User: What surface of the coil containing protein from Mukerjeevirus does this 64-residue minibinder cover?

Target: MKLMTYLLRLVRSLKKKLMREKPMSEQEVVAEIRDILVIILLCDMEHPNDIIQLKKCLKKIRKRTREKTIRKMLSVWIRLKDPSIAIERMVHLVNT

Starting binder: MRERRRRRRRRRRLKRRLRRAARQLLIILVDVIRRGSGLSPAVRGRIAQILDRIIEIIRKLAEL

Here is the predicted structure of the unmutated complex.
Amino acid sequence: MKLMTYLLRLVRSLKKKLMREKPMSEQEVVAEIRDILVIILLCDMEHPNDIIQLKKCLKKIRKRTREKTIRKMLSVWIRLKDPSIAIERMVHLVNT
Amino acid sequence: MRERRRRRRRRRRLKRRLRRAARQLLIILVDVIRRGSGLSPAVRGRIAQILDRIIEIIRKLAEL
């Protein structure tokens, strides 16, 4: 699989949209950054020490964030344990 | 054996850089939501810079 290929595609797509004449809405940017961050987290879950450090960083950011949707997203990311199952769940959560 | 060790160390360093870039994106995301004022050109530029770093990190990881 193809998580790194998918990640590269998402990152290039967002960069292209940011550079076009028609500006992205705040909601579009938030959603695309969220998708990128979910995939980066899933790519890192093969290395447990890296996951622990990332979870600590996410907890610090969640502590400073009041927006409910972002707090819920961060809480889901903090609890991820299994990257294969989590990939399908996170894609569904992001899209619903 | 030595080549595999060097490759593993480089992969770990690149993955740390990727996590650092992800953290920077999260911080920007939080700032954008808190301000509620939309995306200034400065914020767009910062996001684009971080995305360029992520692209380069992914390219380097693919070379390993």

Reply: Its two helices cover a largely helical, nonpolar surface that includes target L7, L8, V11, L18, V30, I33 and I40, with charged K15 and D50 alongside. All structures and binding outcomes here are computed estimates, and none has been measured.

User: In the first trial, do the swaps K15T and R19K hurt predicted binding?

Reply: No, it is essentially unchanged, so the start remains the best design so far. In the binder's first helix, K15 only grazes the target and threonine finds no stable contact. K19 keeps arginine's salt bridge to target D50 and packs against target L41, so lysine seems an adequate substitute.

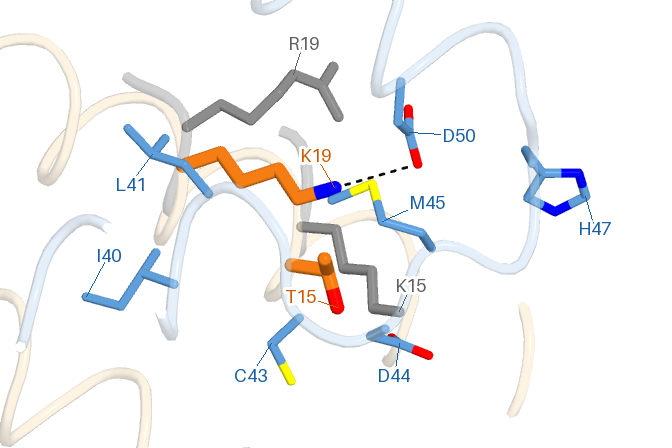
K15T and R19K near target L41, D44 and D50, with old side chains gray, new ones orange and target residues blue. Here and below, any dashes link polar atoms that lie close in one sampled model; the text counts only contacts that most of the models share.

User: What would you expect A22I with L51D to do to binding?

Reply: Probably weaken it greatly, and no reliable pose emerges. Binder A22 originally sits against target I40, while L51, in the second helix, lies on target V11, L14 and K15. Crowding by isoleucine or a charge buried in a greasy patch could be responsible.

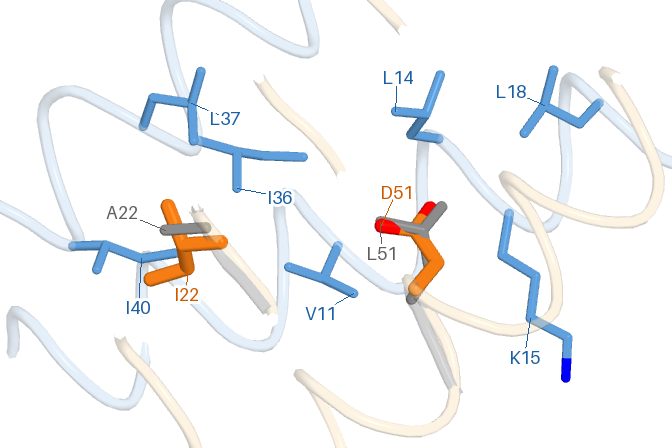
A22I and L51D laid onto the earlier pose, near target V11, L14, K15 and I40.

User: Does R44Y leave binding intact?

Reply: No, it is predicted to impair binding. Tyrosine, in the second helix, keeps arginine's hydrogen bond to the target M24 backbone and adds packing on target L18. These contacts don't explain the decline.

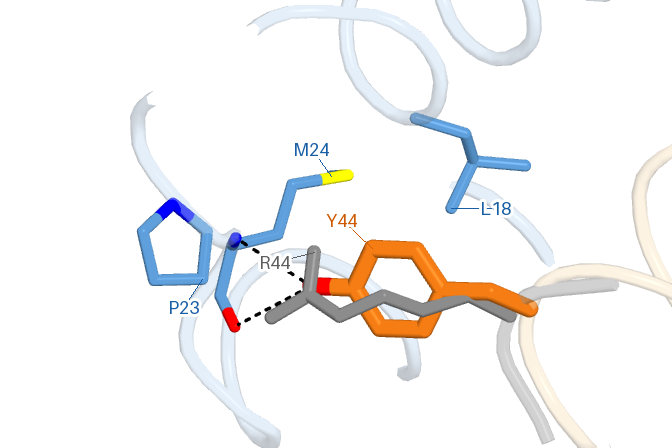
R44Y beside target L18, P23 and M24.

User: Rate I58Y as positive, negative or null for affinity.

Reply: Strongly negative, the prediction says. Binder I58 nestles against target L7 and L8, whereas the tyrosine variant has no dependable pose. A large ring with a polar tip may fit this aliphatic patch poorly.

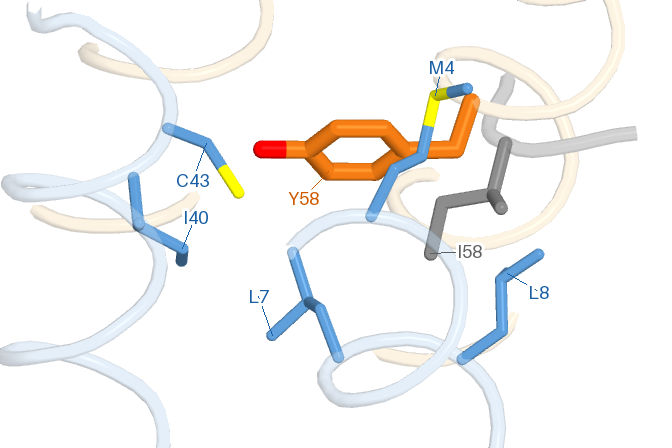
I58Y near target M4, L7 and L8.

User: Does the L25V and I47V variant weaken or strengthen the association?

Reply: It weakens it in the model. Binder position 25 goes from brushing the target to packing on its I36, and position 47 stays on target L18. Elsewhere, binder D31 gains a salt bridge to target R64, but contacts with target E26, V30 and the M24 backbone are lost. The smaller side chains may shift how the binder sits.

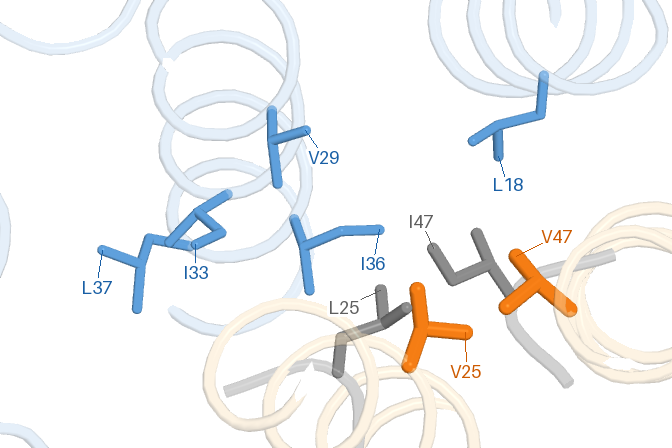
L25V and I47V near target L18, I33 and I36.

User: With K15E and A22I, is binding tightened or loosened?

Reply: Greatly loosened, by the look of the prediction, with no trustworthy pose. Glutamate at binder position 15 might repel target D44 and D50, and isoleucine might crowd target I40. Both trials with A22I fare badly, which makes it suspect, but neither isolates it.

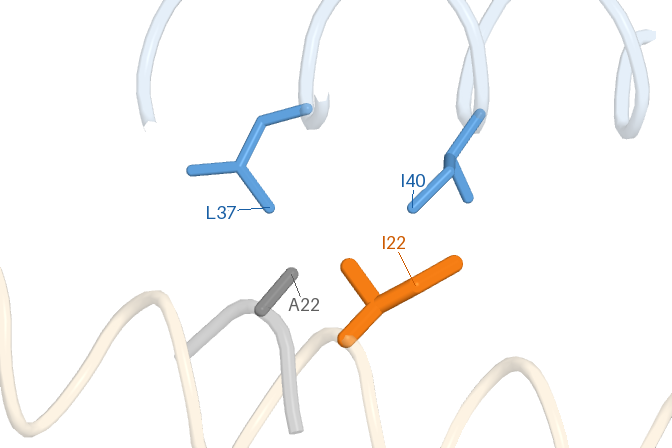
A22I beside target L37 and I40.

User: Do R23Q and I58Y together hurt binding?

Reply: Yes, the predicted loss is large. Binder position 23 gives up its contact with target C57. Y58 does find a pose here, on target M4, L7 and L8, but tyrosine alone already causes a large drop, so R23Q need not be at fault.

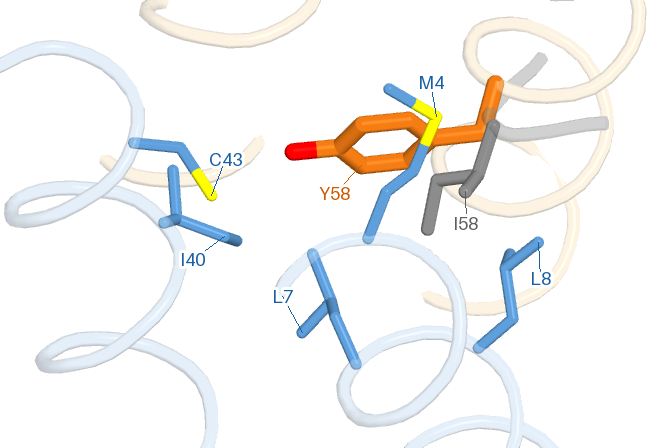
I58Y among target M4, L7 and L8.

User: What would you expect from L25F with R44V?

Reply: Probably much weaker binding. Binder F25 packs on target I33, which leucine only skims. V44 reaches target L18 but lacks arginine's hydrogen bond to the target M24 backbone. Ring bulk or the loss of arginine could matter, and this trial cannot separate them.

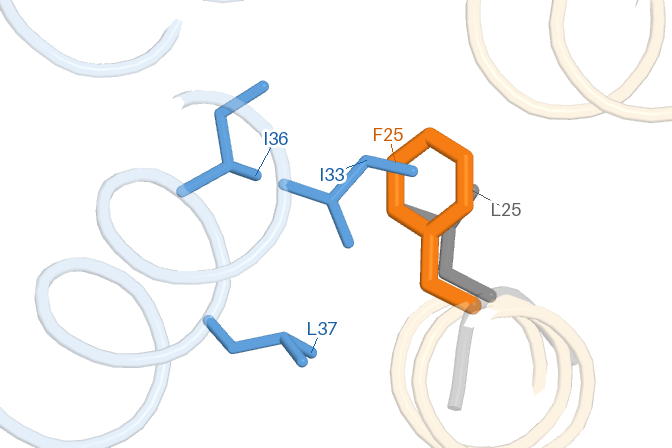
L25F near target I33, I36 and L37.

User: Does R19Q leave binding intact?

Reply: No, computed binding suffers. Glutamine trades the salt bridge with target D50 for hydrogen bonds to target D44 and the D50 backbone, and binder R44 loses its backbone bond. Since lysine is tolerated, this acidic patch seems to prefer a positive charge.

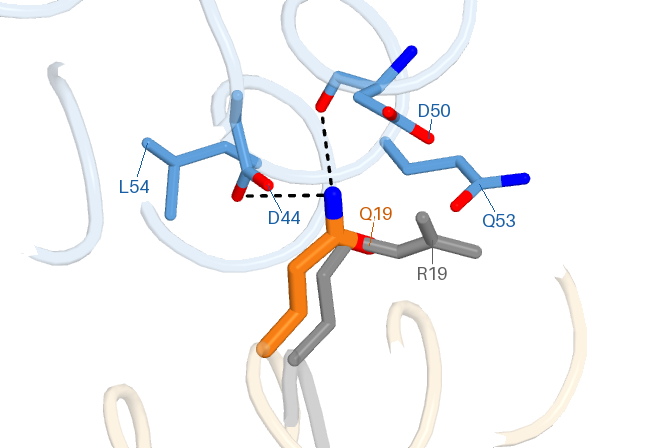
R19Q near target D44 and D50.

User: Is I33Q positive, negative or null for affinity?

Reply: Positive, most likely, and this becomes the best design so far, on which the next swaps are made. Near the end of the binder's first helix, glutamine packs on target V30 just as isoleucine does, so the contacts leave the gain unexplained.

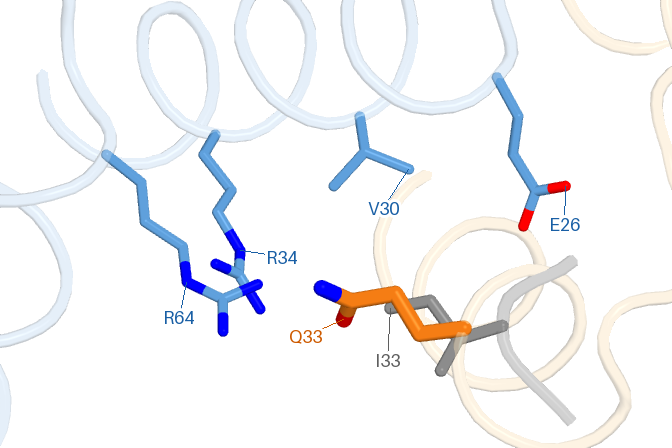
I33Q near target E26, V30 and R34, with the old binder laid onto the new pose.

User: Does L25M weaken or strengthen the association?

Reply: It is predicted to weaken it. Methionine keeps leucine's contact with target L37 and adds target I33, while neighboring binder residues gain packing too. The contacts offer no reason for the loss, but every variant replacing binder L25 has fared worse.

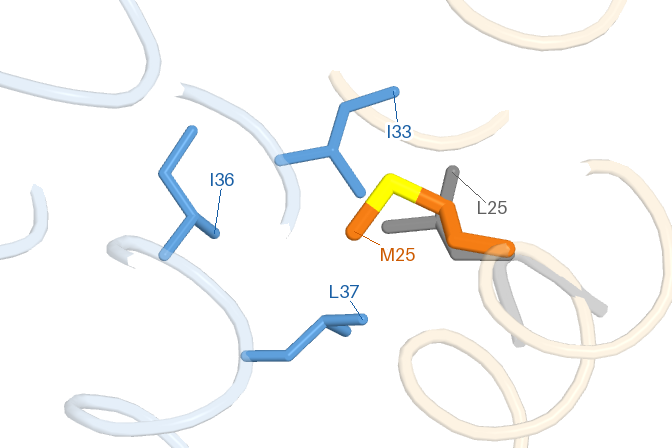
L25M near target I33, I36 and L37, with the old binder laid onto the new pose.

User: With I58L and A62L, is binding tightened or loosened?

Reply: Tightened, going by the model, so both swaps join Q33 in the best design so far. Binder L58 stays on target L7 and L8, and L62 reaches target M4, where alanine has no lasting contact. Binder R44 loses its backbone bond. Extending the nonpolar face of the second helix plausibly helps, though neither swap can be credited alone.

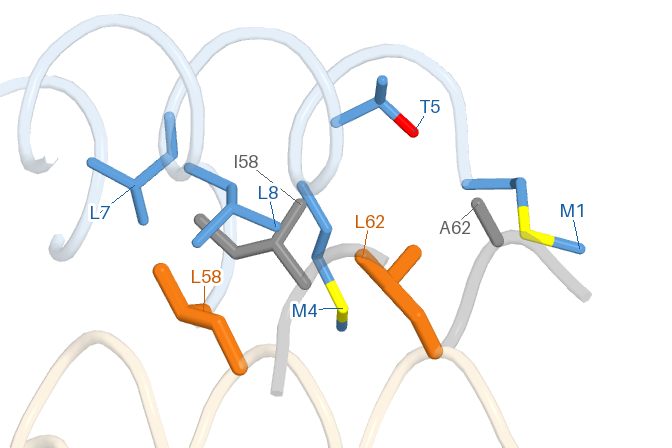
I58L and A62L beside target M4, L7 and L8.

User: Do L29V and I50V hurt binding?

Reply: No, predicted binding is about the same, and neither is kept. Valine at binder position 29 still touches target V30 and I33, and position 50 makes no consistent target contact either way.

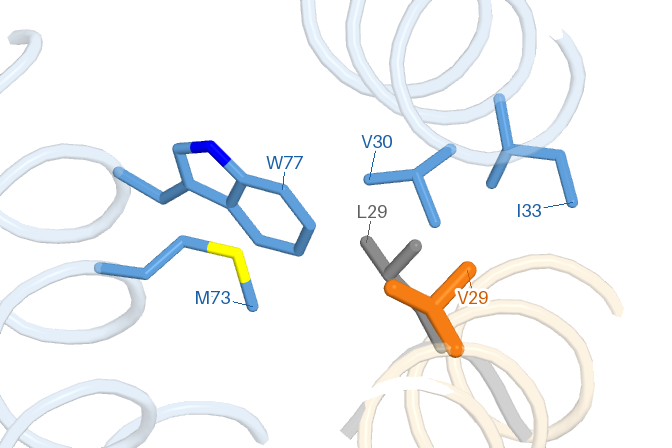
L29V near target V30 and I33, with the old binder laid onto the new pose.

User: What would you expect I54M to do, if anything?

Reply: Probably nothing to binding, so it is not adopted. Methionine keeps isoleucine's contact with target V11 and stretches to target I40, and binder R44 regains its backbone bond. The added contacts bring no evident benefit.

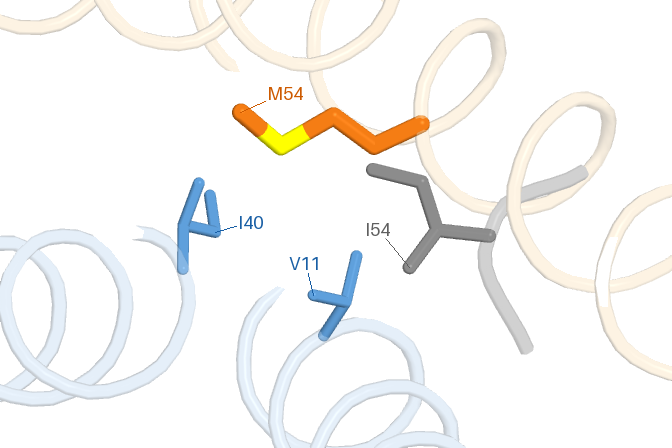
I54M beside target V11 and I40.

User: Do L29A and Q33I leave binding intact?

Reply: Yes, essentially untouched in the prediction, and neither carries forward. Binder A29 keeps target I33 but loses V30, while the restored isoleucine packs on target V30 as glutamine does. Binder I47 also loses target I33. Undoing I33Q costs nothing evident in this pairing, so glutamine's advantage may depend on context.

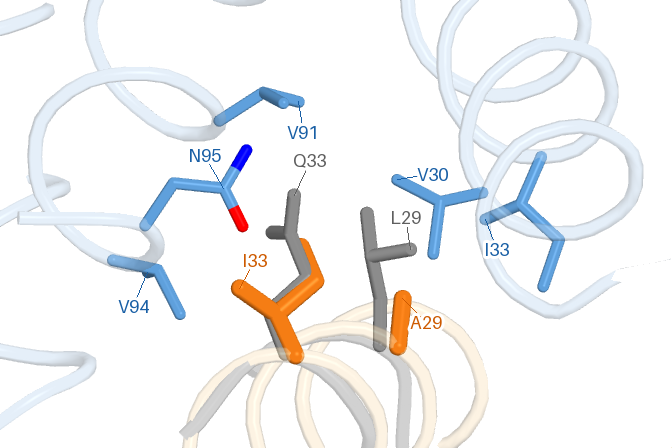
L29A and Q33I near target V30 and I33, with the old binder laid onto the new pose.

User: Rate R59E for affinity.

Reply: Null, most likely, so arginine stays. Binder R59 sits close to the like charge of target R12, whereas glutamate forms a salt bridge with it and packs on target L8. Perhaps the pair is too exposed to water to matter much.

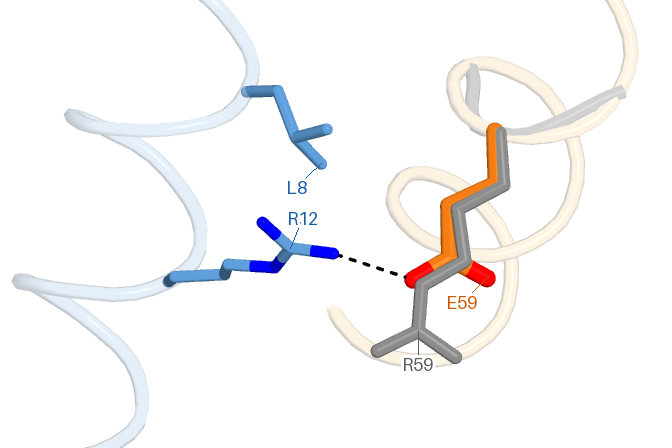
R59E beside target L8 and R12, with the old binder laid onto the new pose.

User: Does L29V alone weaken or strengthen the association?

Reply: Neither, as modelled, and it is set aside. Valine preserves leucine's packing on target V30 and I33, suggesting that a shorter nonpolar side chain suffices.

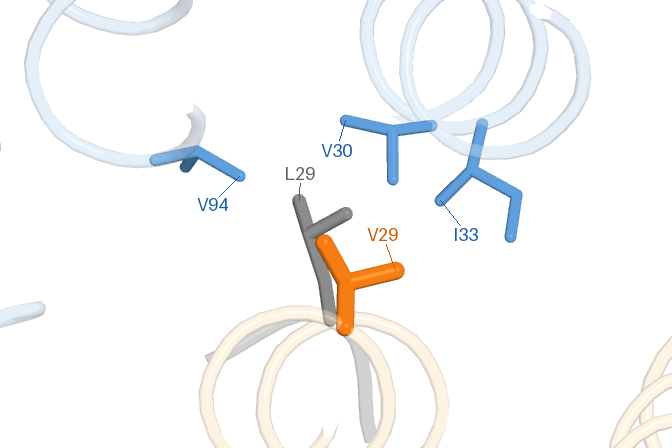
L29V beside target V30 and I33, with the old binder laid onto the new pose.

User: With K15M, is binding tightened or loosened?

Reply: Seemingly neither in the prediction, so lysine remains. It only skirts target C43, D44 and E46, while methionine rests against D44. A charge appears unnecessary at this peripheral binder position.

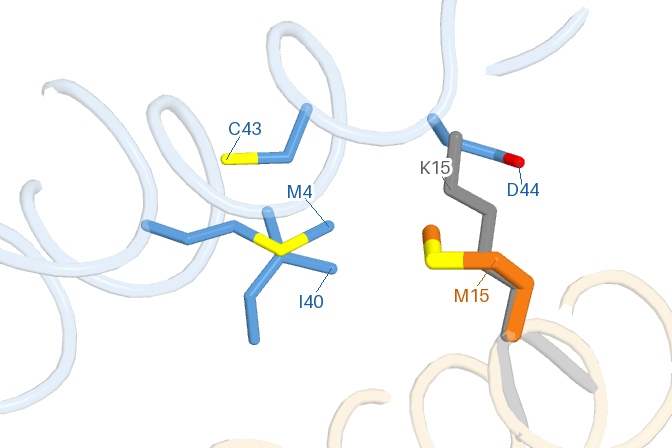
K15M near target C43 and D44, with the old binder laid onto the new pose.

User: Do R34D and I54L hurt binding?

Reply: No, computed binding barely changes, and neither is retained. Binder position 34 has no persistent target contact with either charge. L54, like methionine, adds target I40 to V11, while binder R44 trades packing on target L18 for its backbone bond.

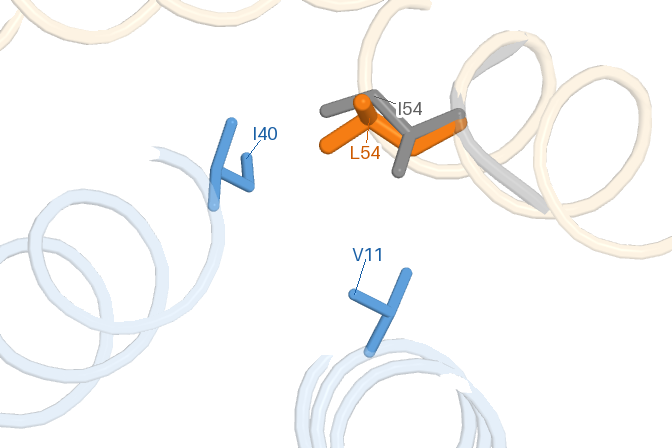
I54L beside target V11 and I40, with the old binder laid onto the new pose.

User: Which design is best overall?

Reply: The one carrying I33Q, I58L and A62L, which has a confidently modelled interface and is predicted to bind better than the start.

Final binder: MRERRRRRRRRRRLKRRLRRAARQLLIILVDVQRRGSGLSPAVRGRIAQILDRIIEILRKLLEL

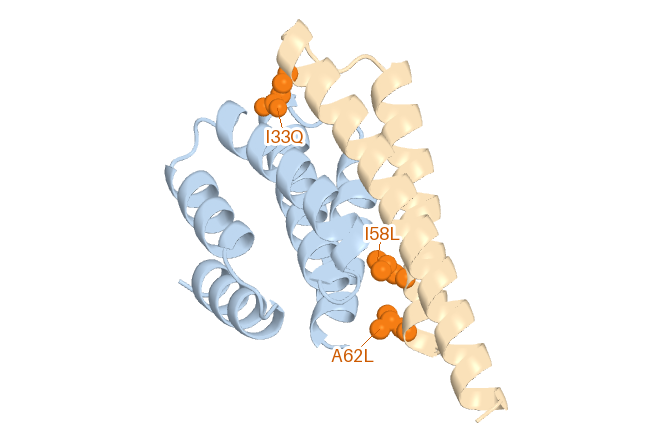
The whole final complex, with the target pale blue, the binder pale orange and side chains that differ from the start as orange spheres.

User: What does this target want from a binder?

Reply: The predictions favor an aliphatic stripe along the binder's second helix: I47, L51, I54, I55, L58, L61 and L62, covering the target from L18 back to M4. In the first helix, binder L18, A22, L26 and L29 cover target I40, L37, I33 and V30. Binder D52 pairs with target K15, although neither it nor several of these nonpolar residues is varied in any trial.

They also favor a positive charge at binder position 19, facing target D44 or D50, with leucine at 25, arginine at 44 and, in some contexts, glutamine at 33. Binder positions 29 and 54 accept several nonpolar side chains, and 59 takes either charge.

They argue against tyrosine at 44 or 58, methionine at 25 and glutamine at 19. Isoleucine at 22 and aspartate at 51 look risky, though each appears only alongside another swap. An extra contact or salt bridge does not by itself improve predicted binding.